Designing a nanobody against a sensor histidine kinase

The target is a sensor histidine kinase from Streptosporangiaceae, possibly just one domain of it.

Target sequence: LAPQPCLARLDDLVDQMRAAGLDVRLNVEGEPVPLPAGLDLSAYRIVQEALANTLRHAGPTGVGVTIAYRPRVLSLEILDQGPRVGRTGHGGGAGHGLIGMRERVALFQGRLSTGPLPGGGYGVRVTLPLAARVRPGEVVT

The binder is a 115-residue nanobody. Both chains are numbered sequentially, not by an antibody scheme.

Starting nanobody: QVQLVESGGGLVQAGGSLRLSCAASGFTSDALFMAWYRQAPGKEREWVAAIFYYIGYTKYADSVKGRFTISRDNAKNTVYLQMNSLKPEDTAVYYCYVNDGGEYWGQGTQVTVSA

Backbone model:
Amino acid sequence: LAPQPCLARLDDLVDQMRAAGLDVRLNVEGEPVPLPAGLDLSAYRIVQEALANTLRHAGPTGVGVTIAYRPRVLSLEILDQGPRVGRTGHGGGAGHGLIGMRERVALFQGRLSTGPLPGGGYGVRVTLPLAARVRPGEVVT
Amino acid sequence: QVQLVESGGGLVQAGGSLRLSCAASGFTSDALFMAWYRQAPGKEREWVAAIFYYIGYTKYADSVKGRFTISRDNAKNTVYLQMNSLKPEDTAVYYCYVNDGGEYWGQGTQVTVSA
């Protein structure tokens, strides 16, 4: 279990993406709670795929990542600034990353909202339902 | 259901300032972004500014950069547009907009900037 990606390792992912040219800002809201291991991995992969899509389609640019822990949902938001010059990215539609992202979200009965942003850039917002309650001290990895 | 109520519009002389507010009621926890649009007489509605759930990500139309500031107060579900150094060409009806997978528009508030 030791090498499994999880949200606790997002800093490593962010460092990799910064080395690749993204100006990544990571914000965590709410009190982090233990997550089921499958949901934790899927949330990590969603962030990873969204950042990879930014780099592939917009190139080096600014991107904000927000992880919000709410009582009954985990929210992920990834918003990029789009290409610096006046042209749009050339990704050719949804691509494999969005298909995989949609499938991951569906596994947990979540909601995915994506699209171009006003003034340029692309947005991804995901909500993943959480179990109603996790007992204090219970490990969910 | 989500409802958006704008306030703060009015008449102001060129060089003056106004602060618009948009109070959201209902539920917007899934919002992708909140924005201000405006529509001048005889023109199409145009985007002015946007703010995303992620703190620190704001965007502005070139025509308002450096003069307008968008902000929000999550505790009050309210988005603001601080408009400084107003010009006659800023005269328009200003609309609050929220995208949370659906689109929601306010009723608009008139801003008139006299020479």
């Amino acid at each position: 279990l030791a090498p499994q990606p999880c949200l606790a390792r997002l800093d490593d992912l962010v460092d990799q993406m910064r080395a690749a040219g993204l100006d990544v800002r990571l914000n965590v809201e709410g009190e982090p709670v233990p997550l089921p291991a499958g949901l934790d991995l899927s949330a990590y992969r969603i962030v990873q795929e969204a950042l990879a899509n930014t780099l592939r389609h917009a190139g080096p640019t600014g991107v904000g990542v927000t992880i919000a822990y709410r009582p009954r949902v985990l929210s992920l938001e990834i918003l990029d600034q789009g290409p610096r010059v006046g042209r749009t990215g050339h990704g050719g539609g949804a691509g494999h990353g969005l298909i995989g992202m949609r499938e991951r979200v569906a596994l947990f009965q979540g909601r995915l909202s994506t699209g171009p942003l006003p003034g340029g850039g692309y947005g991804v917002r995901v909500t993943l339902p959480l179990a109603a309650r996790v007992r204090p001290g219970e490990v969910v990895t | 259901q989500v409802q958006l109520v704008e306030s703060g519009g009015g008449l102001v002389q060129a060089g003056g300032s106004l602060r618009l507010s948009c109070a959201a009621s209902g539920f917007t926890s899934d919002a992708l972004f909140m924005a201000w649009y405006r529509q001048a007489p005889g023109k199409e509605r145009e985007w002015v500014a946007a703010i995303f759930y992620y703190i620190g990500y704001t965007k502005y139309a070139d025509s308002v950069k450096g003069r307008f500031t968008i902000s929000r107060d999550n505790a009050k579900n309210t988005v603001y547009l601080q408009m400084n150094s107003l010009k006659p060409e800023d005269t328009a009806v200003y609309y609050c907009y929220v995208n949370d997978g659906g689109e929601y528009w306010g009723q608009g508030t008139q801003v008139t900037v006299s020479a």

The site is mostly strand surface, where the target's R70, E77, R111 and R125 lie around nonpolar L79 and L117, beside a loop carrying P118 and G119. All structures and binding changes here are computed predictions, not laboratory observations. Each step makes swaps in the working design, the best nanobody so far, and is compared with it.

Step 1. In Y54->R + G102->M, the CDR2 tyrosine starts out grazing the target's T66 and E77, while the CDR3 glycine has no steady contact. The variant is predicted to be a worse binder than the working design and is dropped. It has no reliable pose. An arginine near the target's R70 and R125 might be repelled, but the methionine could also be responsible.

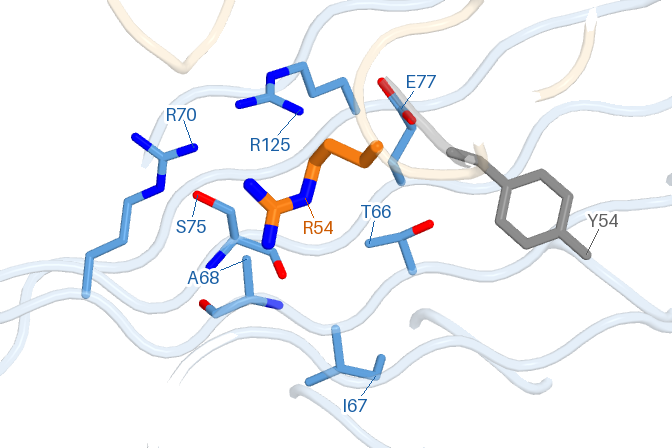
Y54->R laid onto the earlier pose near target T66, R70, E77 and R125, with the old side chain gray, the new one orange and target residues blue. These views use one predicted model apiece and draw its polar contacts as dashes; only those that persist from model to model count as bonds in the text.

Step 2. G101->E replaces a CDR3 glycine that only brushes the target's S113. With this swap, predicted binding goes up sharply, and the variant becomes the working design. E101 packs against the target's R111, forms a salt bridge with it, and makes backbone-mediated hydrogen bonds to L112 and S113. The binder's L32 and N99 also gain contacts along that strand. Pairing opposite charges probably anchors CDR3 and settles its neighbours.

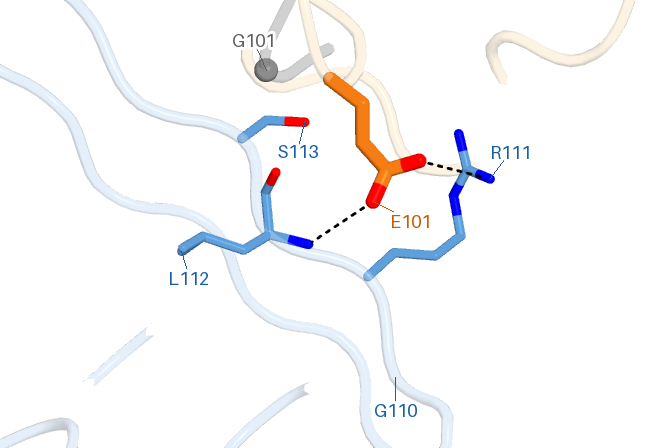
G101->E with target R111, L112 and S113, the old binder laid onto the new pose.

Step 3. T28->I + F33->S changes CDR1, where T28 has no steady contact and F33 rests on the target's L117 and P118. The outcome is a predicted gain in binding, and both swaps are kept. I28 stays clear, while S33 touches P118. The binder's L32 now reaches L117, its A35 reaches P118, and its D30 gains a salt bridge to R125, though its Y54 loses a hydrogen bond to R70. Removing the ring may let neighbours approach, but neither swap is tested alone.

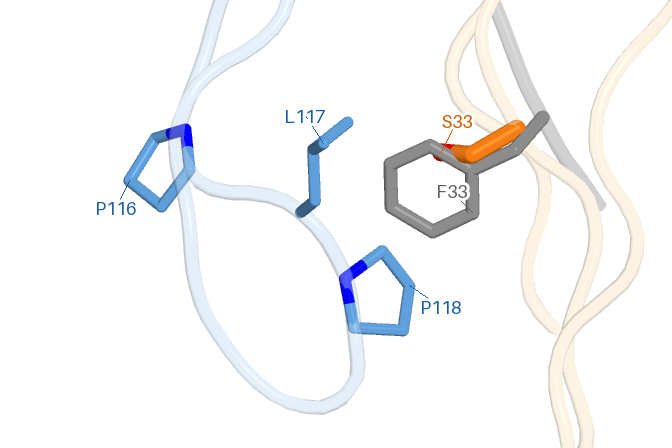
F33->S beside target P116, L117 and P118.

Step 4. Next comes L32->N + Y53->S + I55->A + Y97->T. L32 packs across the target's S113, T114, L117, G123 and R125, and Y53 hydrogen-bonds to R70 and leans on R125. I55 skims the target's N27, E29 and T66, and Y97 rests on P118. Modelled binding is far weaker than the working design's, so the set is discarded. No dependable pose emerges. Losing so much nonpolar surface is a plausible cause, though the swaps cannot be separated.

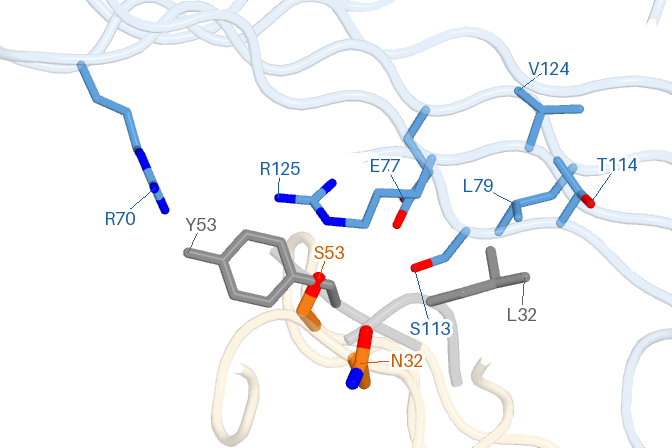
L32->N and Y53->S laid onto the earlier pose near target R70, S113, T114 and R125.

Step 5. S33->F + E101->G restores two starting residues, replacing the serine on the target's P118 and the glutamate that holds R111 and S113. This variant is predicted to be a much worse binder and is not kept. Its pose is uncertain. The loss fits the value of E101 in step 2, although the returning ring may contribute.

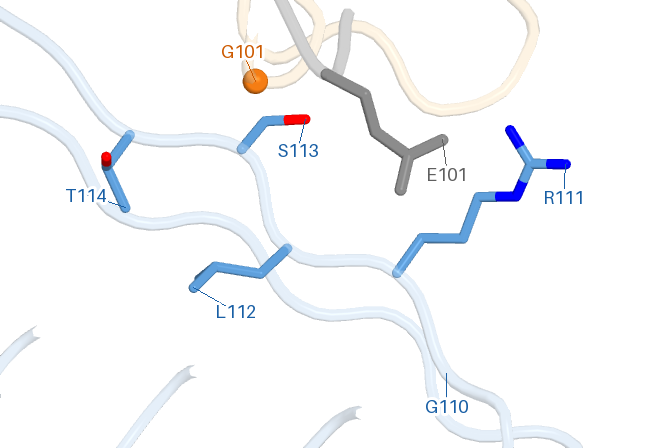
E101->G beside target R111, L112, S113 and T114.

Step 6. Y54->F removes the hydroxyl from a ring that packs against the target's E29 and A68. Predicted binding stays put, and so does the working design. F54 keeps those contacts and adds the target's T66, suggesting that the hydroxyl contributes little.

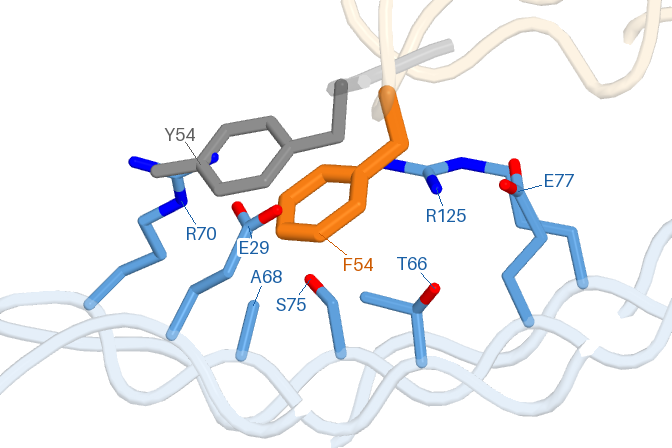
Y54->F among target E29, T66 and A68.

Step 7. L32->R + F52->T + Y53->G + Y54->H replaces the broadly packed leucine and a run of CDR2 rings. F52 covers the target's L79, L117 and P118, Y53 meets R70 and R125, and Y54 meets E29 and A68. The result is a large predicted loss, and the swaps are dropped. R32, T52 and G53 make only glancing contact, though H54 packs against the target's E29 and T66 and bonds through its backbone to E77. The binder's D30 loses hold of R125 and T127. Polar replacements at 32 and 52 probably suit the nonpolar patch poorly, and R32 brings positive charge toward R125.

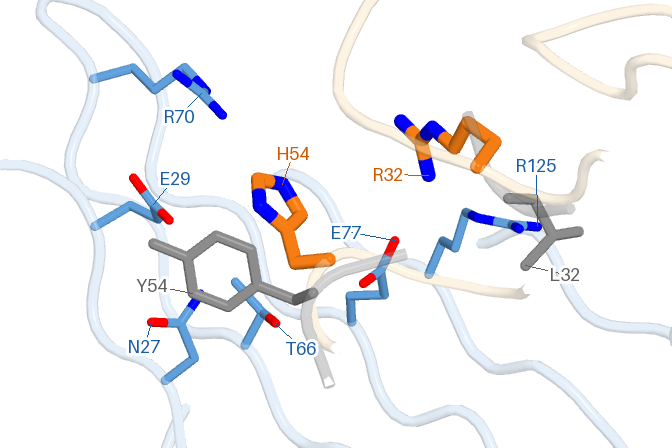
Y54->H and L32->R near target E29, T66, E77 and R125, the old binder laid onto the new pose.

Step 8. S33->Q lengthens the small side chain touching the target's P118. Computed binding is far weaker than the working design's, so serine stays. Q33 still touches P118, but the binder's A35 and F52 lose that proline, and its L32 loses L117. Size alone is an unlikely explanation, since phenylalanine sat here in step 2. A long polar amide may disrupt packing on this nonpolar surface.

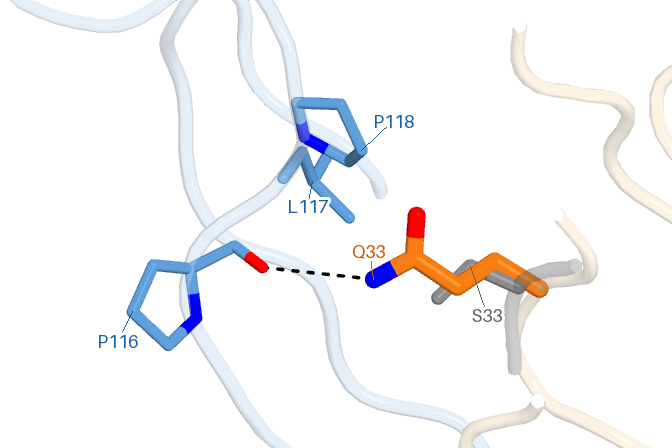
S33->Q next to target P116, L117 and P118.

Step 9. D30->W + F52->V + N99->H + E101->Y touches every CDR. D30 forms salt bridges with the target's R70 and R125, F52 covers L79, L117 and P118, N99 bonds to the T114 backbone, and E101 pairs with R111. The variant is predicted to be a far worse binder and is set aside. It cannot be placed with confidence. Replacing acids that face arginines with bulky rings is a likely, but not isolated, cause.

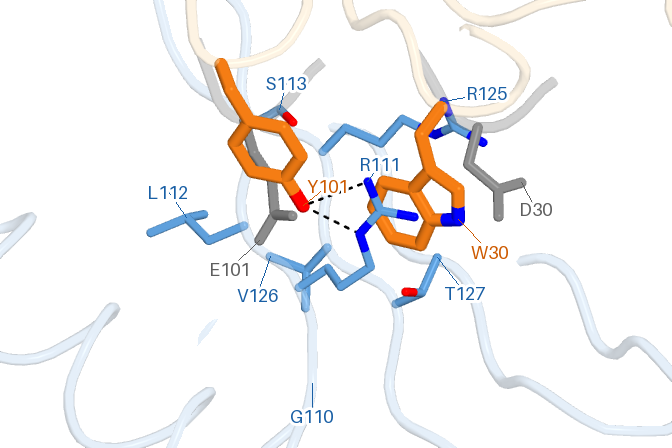
D30->W and E101->Y near target R111, S113, R125 and T127.

Step 10. In L32->R + S33->N + Y53->F + Y54->V, the CDR1 pair starts out against the target's strands and P118, Y53 against R70 and R125, and Y54 against E29 and A68. Predicted binding goes down steeply, and nothing is carried forward. There is no trustworthy pose to inspect. As in steps 4 and 7, a polar residue replaces L32, which casts suspicion on that swap without proving it responsible.

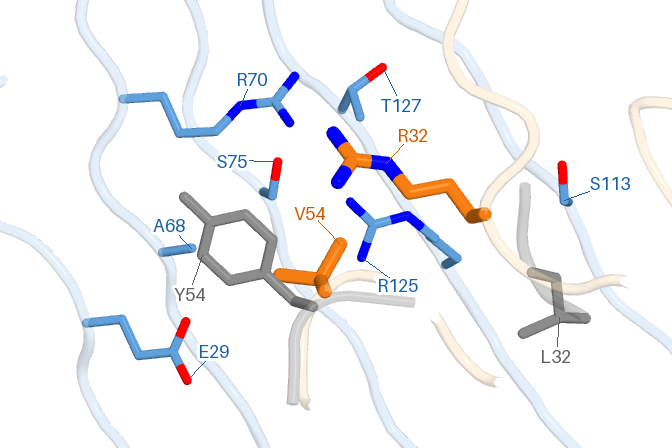
L32->R and Y54->V laid onto the earlier pose near target E29, A68, S113 and R125.

Step 11. Y54->E puts an acid in place of the ring lying on the target's E29 and A68. The outcome is no real change in predicted binding, so tyrosine remains. E54 forms salt bridges with the target's R70 and R125 and packs against T66 and E77, but sits close to the like-charged E29. Attraction and repulsion may cancel in this mixed neighbourhood.

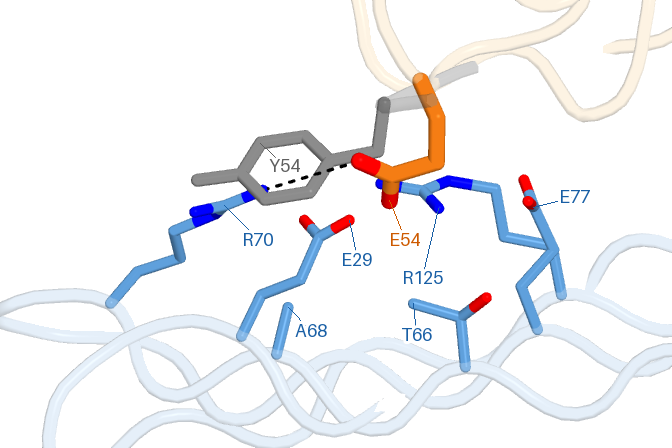
Y54->E among target E29, R70, E77 and R125.

Step 12. S29->G + M34->L + Y53->G + Y54->S changes two CDR1 residues without steady contacts, plus the tyrosines on the target's R70 and R125 (Y53) and E29 and A68 (Y54). Modelled binding is stronger than the working design's, and all four swaps are adopted. S54 hydrogen-bonds to the target's E77 through both backbone and side chain. G53 grazes E77, G29 grazes R125, L34 stays clear, and the binder's D30 loses T127. Smaller residues may let CDR2 settle against E77, though the credit belongs to the set.

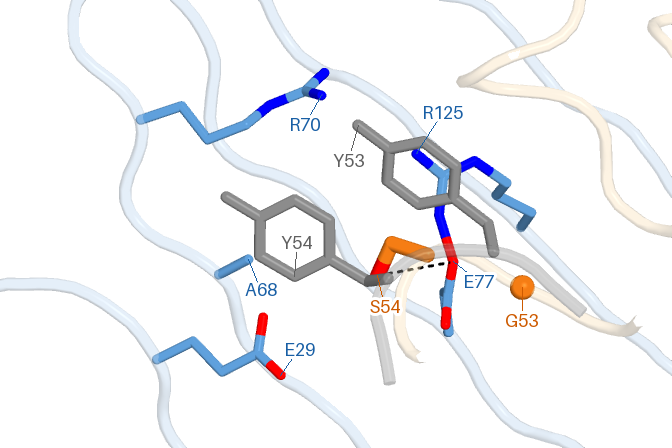
Y54->S and Y53->G near target E29, R70, E77 and R125.

Step 13. In S33->V + F52->I + I55->G + T58->L, S33 starts on the target's P118, F52 on L117 and P118, and I55 on T66, while T58 has no steady contact. The variant is predicted to be a better binder and becomes the working design. V33 keeps P118, I52 packs against L79 and L117, G55 brushes E77, and L58 stays clear. The binder's S54 gains a hydrogen bond to R125, its K59 trades the G119 backbone for that of P118, and its A35 and Y37 lose P118. Branched nonpolar side chains plausibly fit this patch, but no swap is isolated.

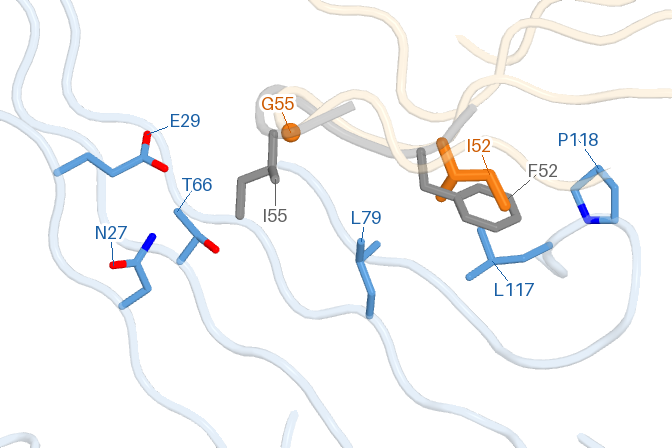
F52->I and I55->G near target T66, L79, L117 and P118.

Step 14. Y57->A trims a CDR2 ring with no steady target contact. Predicted binding holds level, and the working design is unchanged. A57 is also out of contact. The binder's I52 loses L79, and the hydrogen bonds from its S54 to R125 and its K59 to P118 disappear, suggesting that these contacts are not critical.

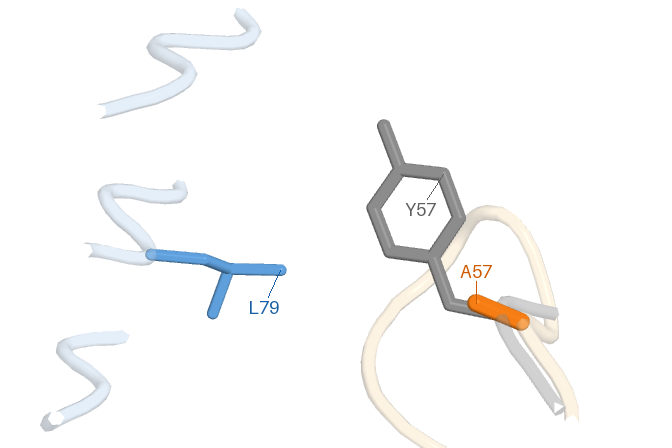
Y57->A near target L79.

Step 15. D30->I + G55->D + N99->A + D100->N replaces the acids paired with the target's R125 (D30) and R111 (D100), the glycine beside E77, and the asparagine bonded to T114. The result is a large predicted loss, and the set is dropped. I30 still contacts R125 but cannot form a salt bridge, N100 only skims S113, A99 has no steady contact, and D55 sits near the target's like-charged E29. The binder's L32 and I52 also lose packing. Poorer charge matching probably contributes.

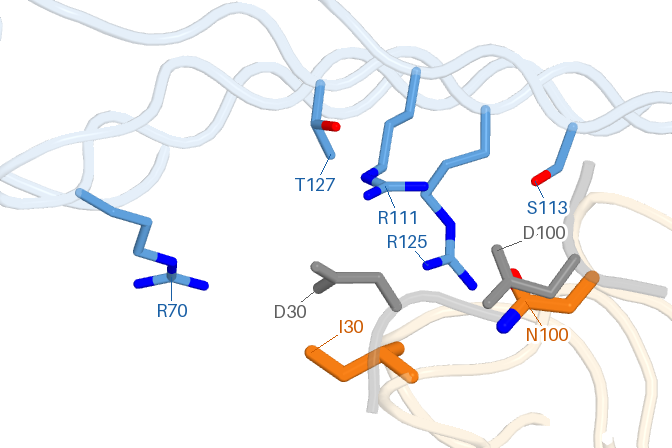
D30->I and D100->N near target R70, R111, S113 and R125.

The best design overall comes from step 13 and carries the swaps of steps 2, 3, 12 and 13. It is predicted to bind far better than the start, with a confidently modelled interface.

Final nanobody: QVQLVESGGGLVQAGGSLRLSCAASGFIGDALVLAWYRQAPGKEREWVAAIIGSGGYLKYADSVKGRFTISRDNAKNTVYLQMNSLKPEDTAVYYCYVNDEGEYWGQGTQVTVSA

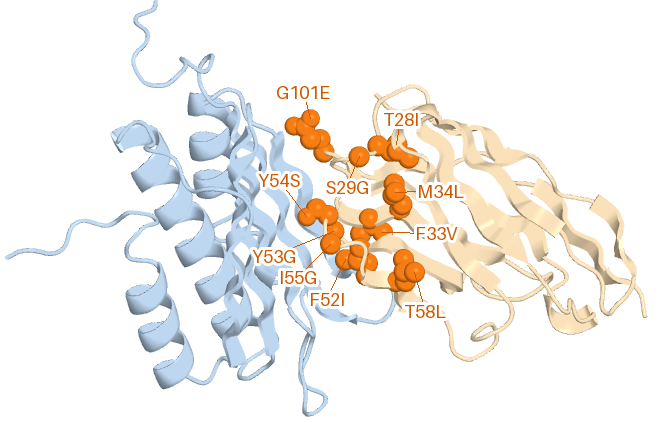
The final complex, with the target pale blue, the binder pale orange and side chains that differ from the start as orange spheres.

For this target, the predictions favor acids facing the arginines: binder E101 and D100 at R111, and D30 at R125. E101 has the clearest support, having been tested alone. They also favor nonpolar packing between these charges, with binder L32 across the strands, isoleucine or phenylalanine at 52 against L117, and W47, A50 and a compact residue at 33 around P118. Binder N99 and K59 supply hydrogen bonds to the target's backbone. Position 54 is tolerant, with serine near the target's E77 in the best design, and 57 needs no ring. The predictions argue against glutamine at 33 and, on evidence from combined swaps, against polar residues at 32 or removing the acids that meet the target's arginines.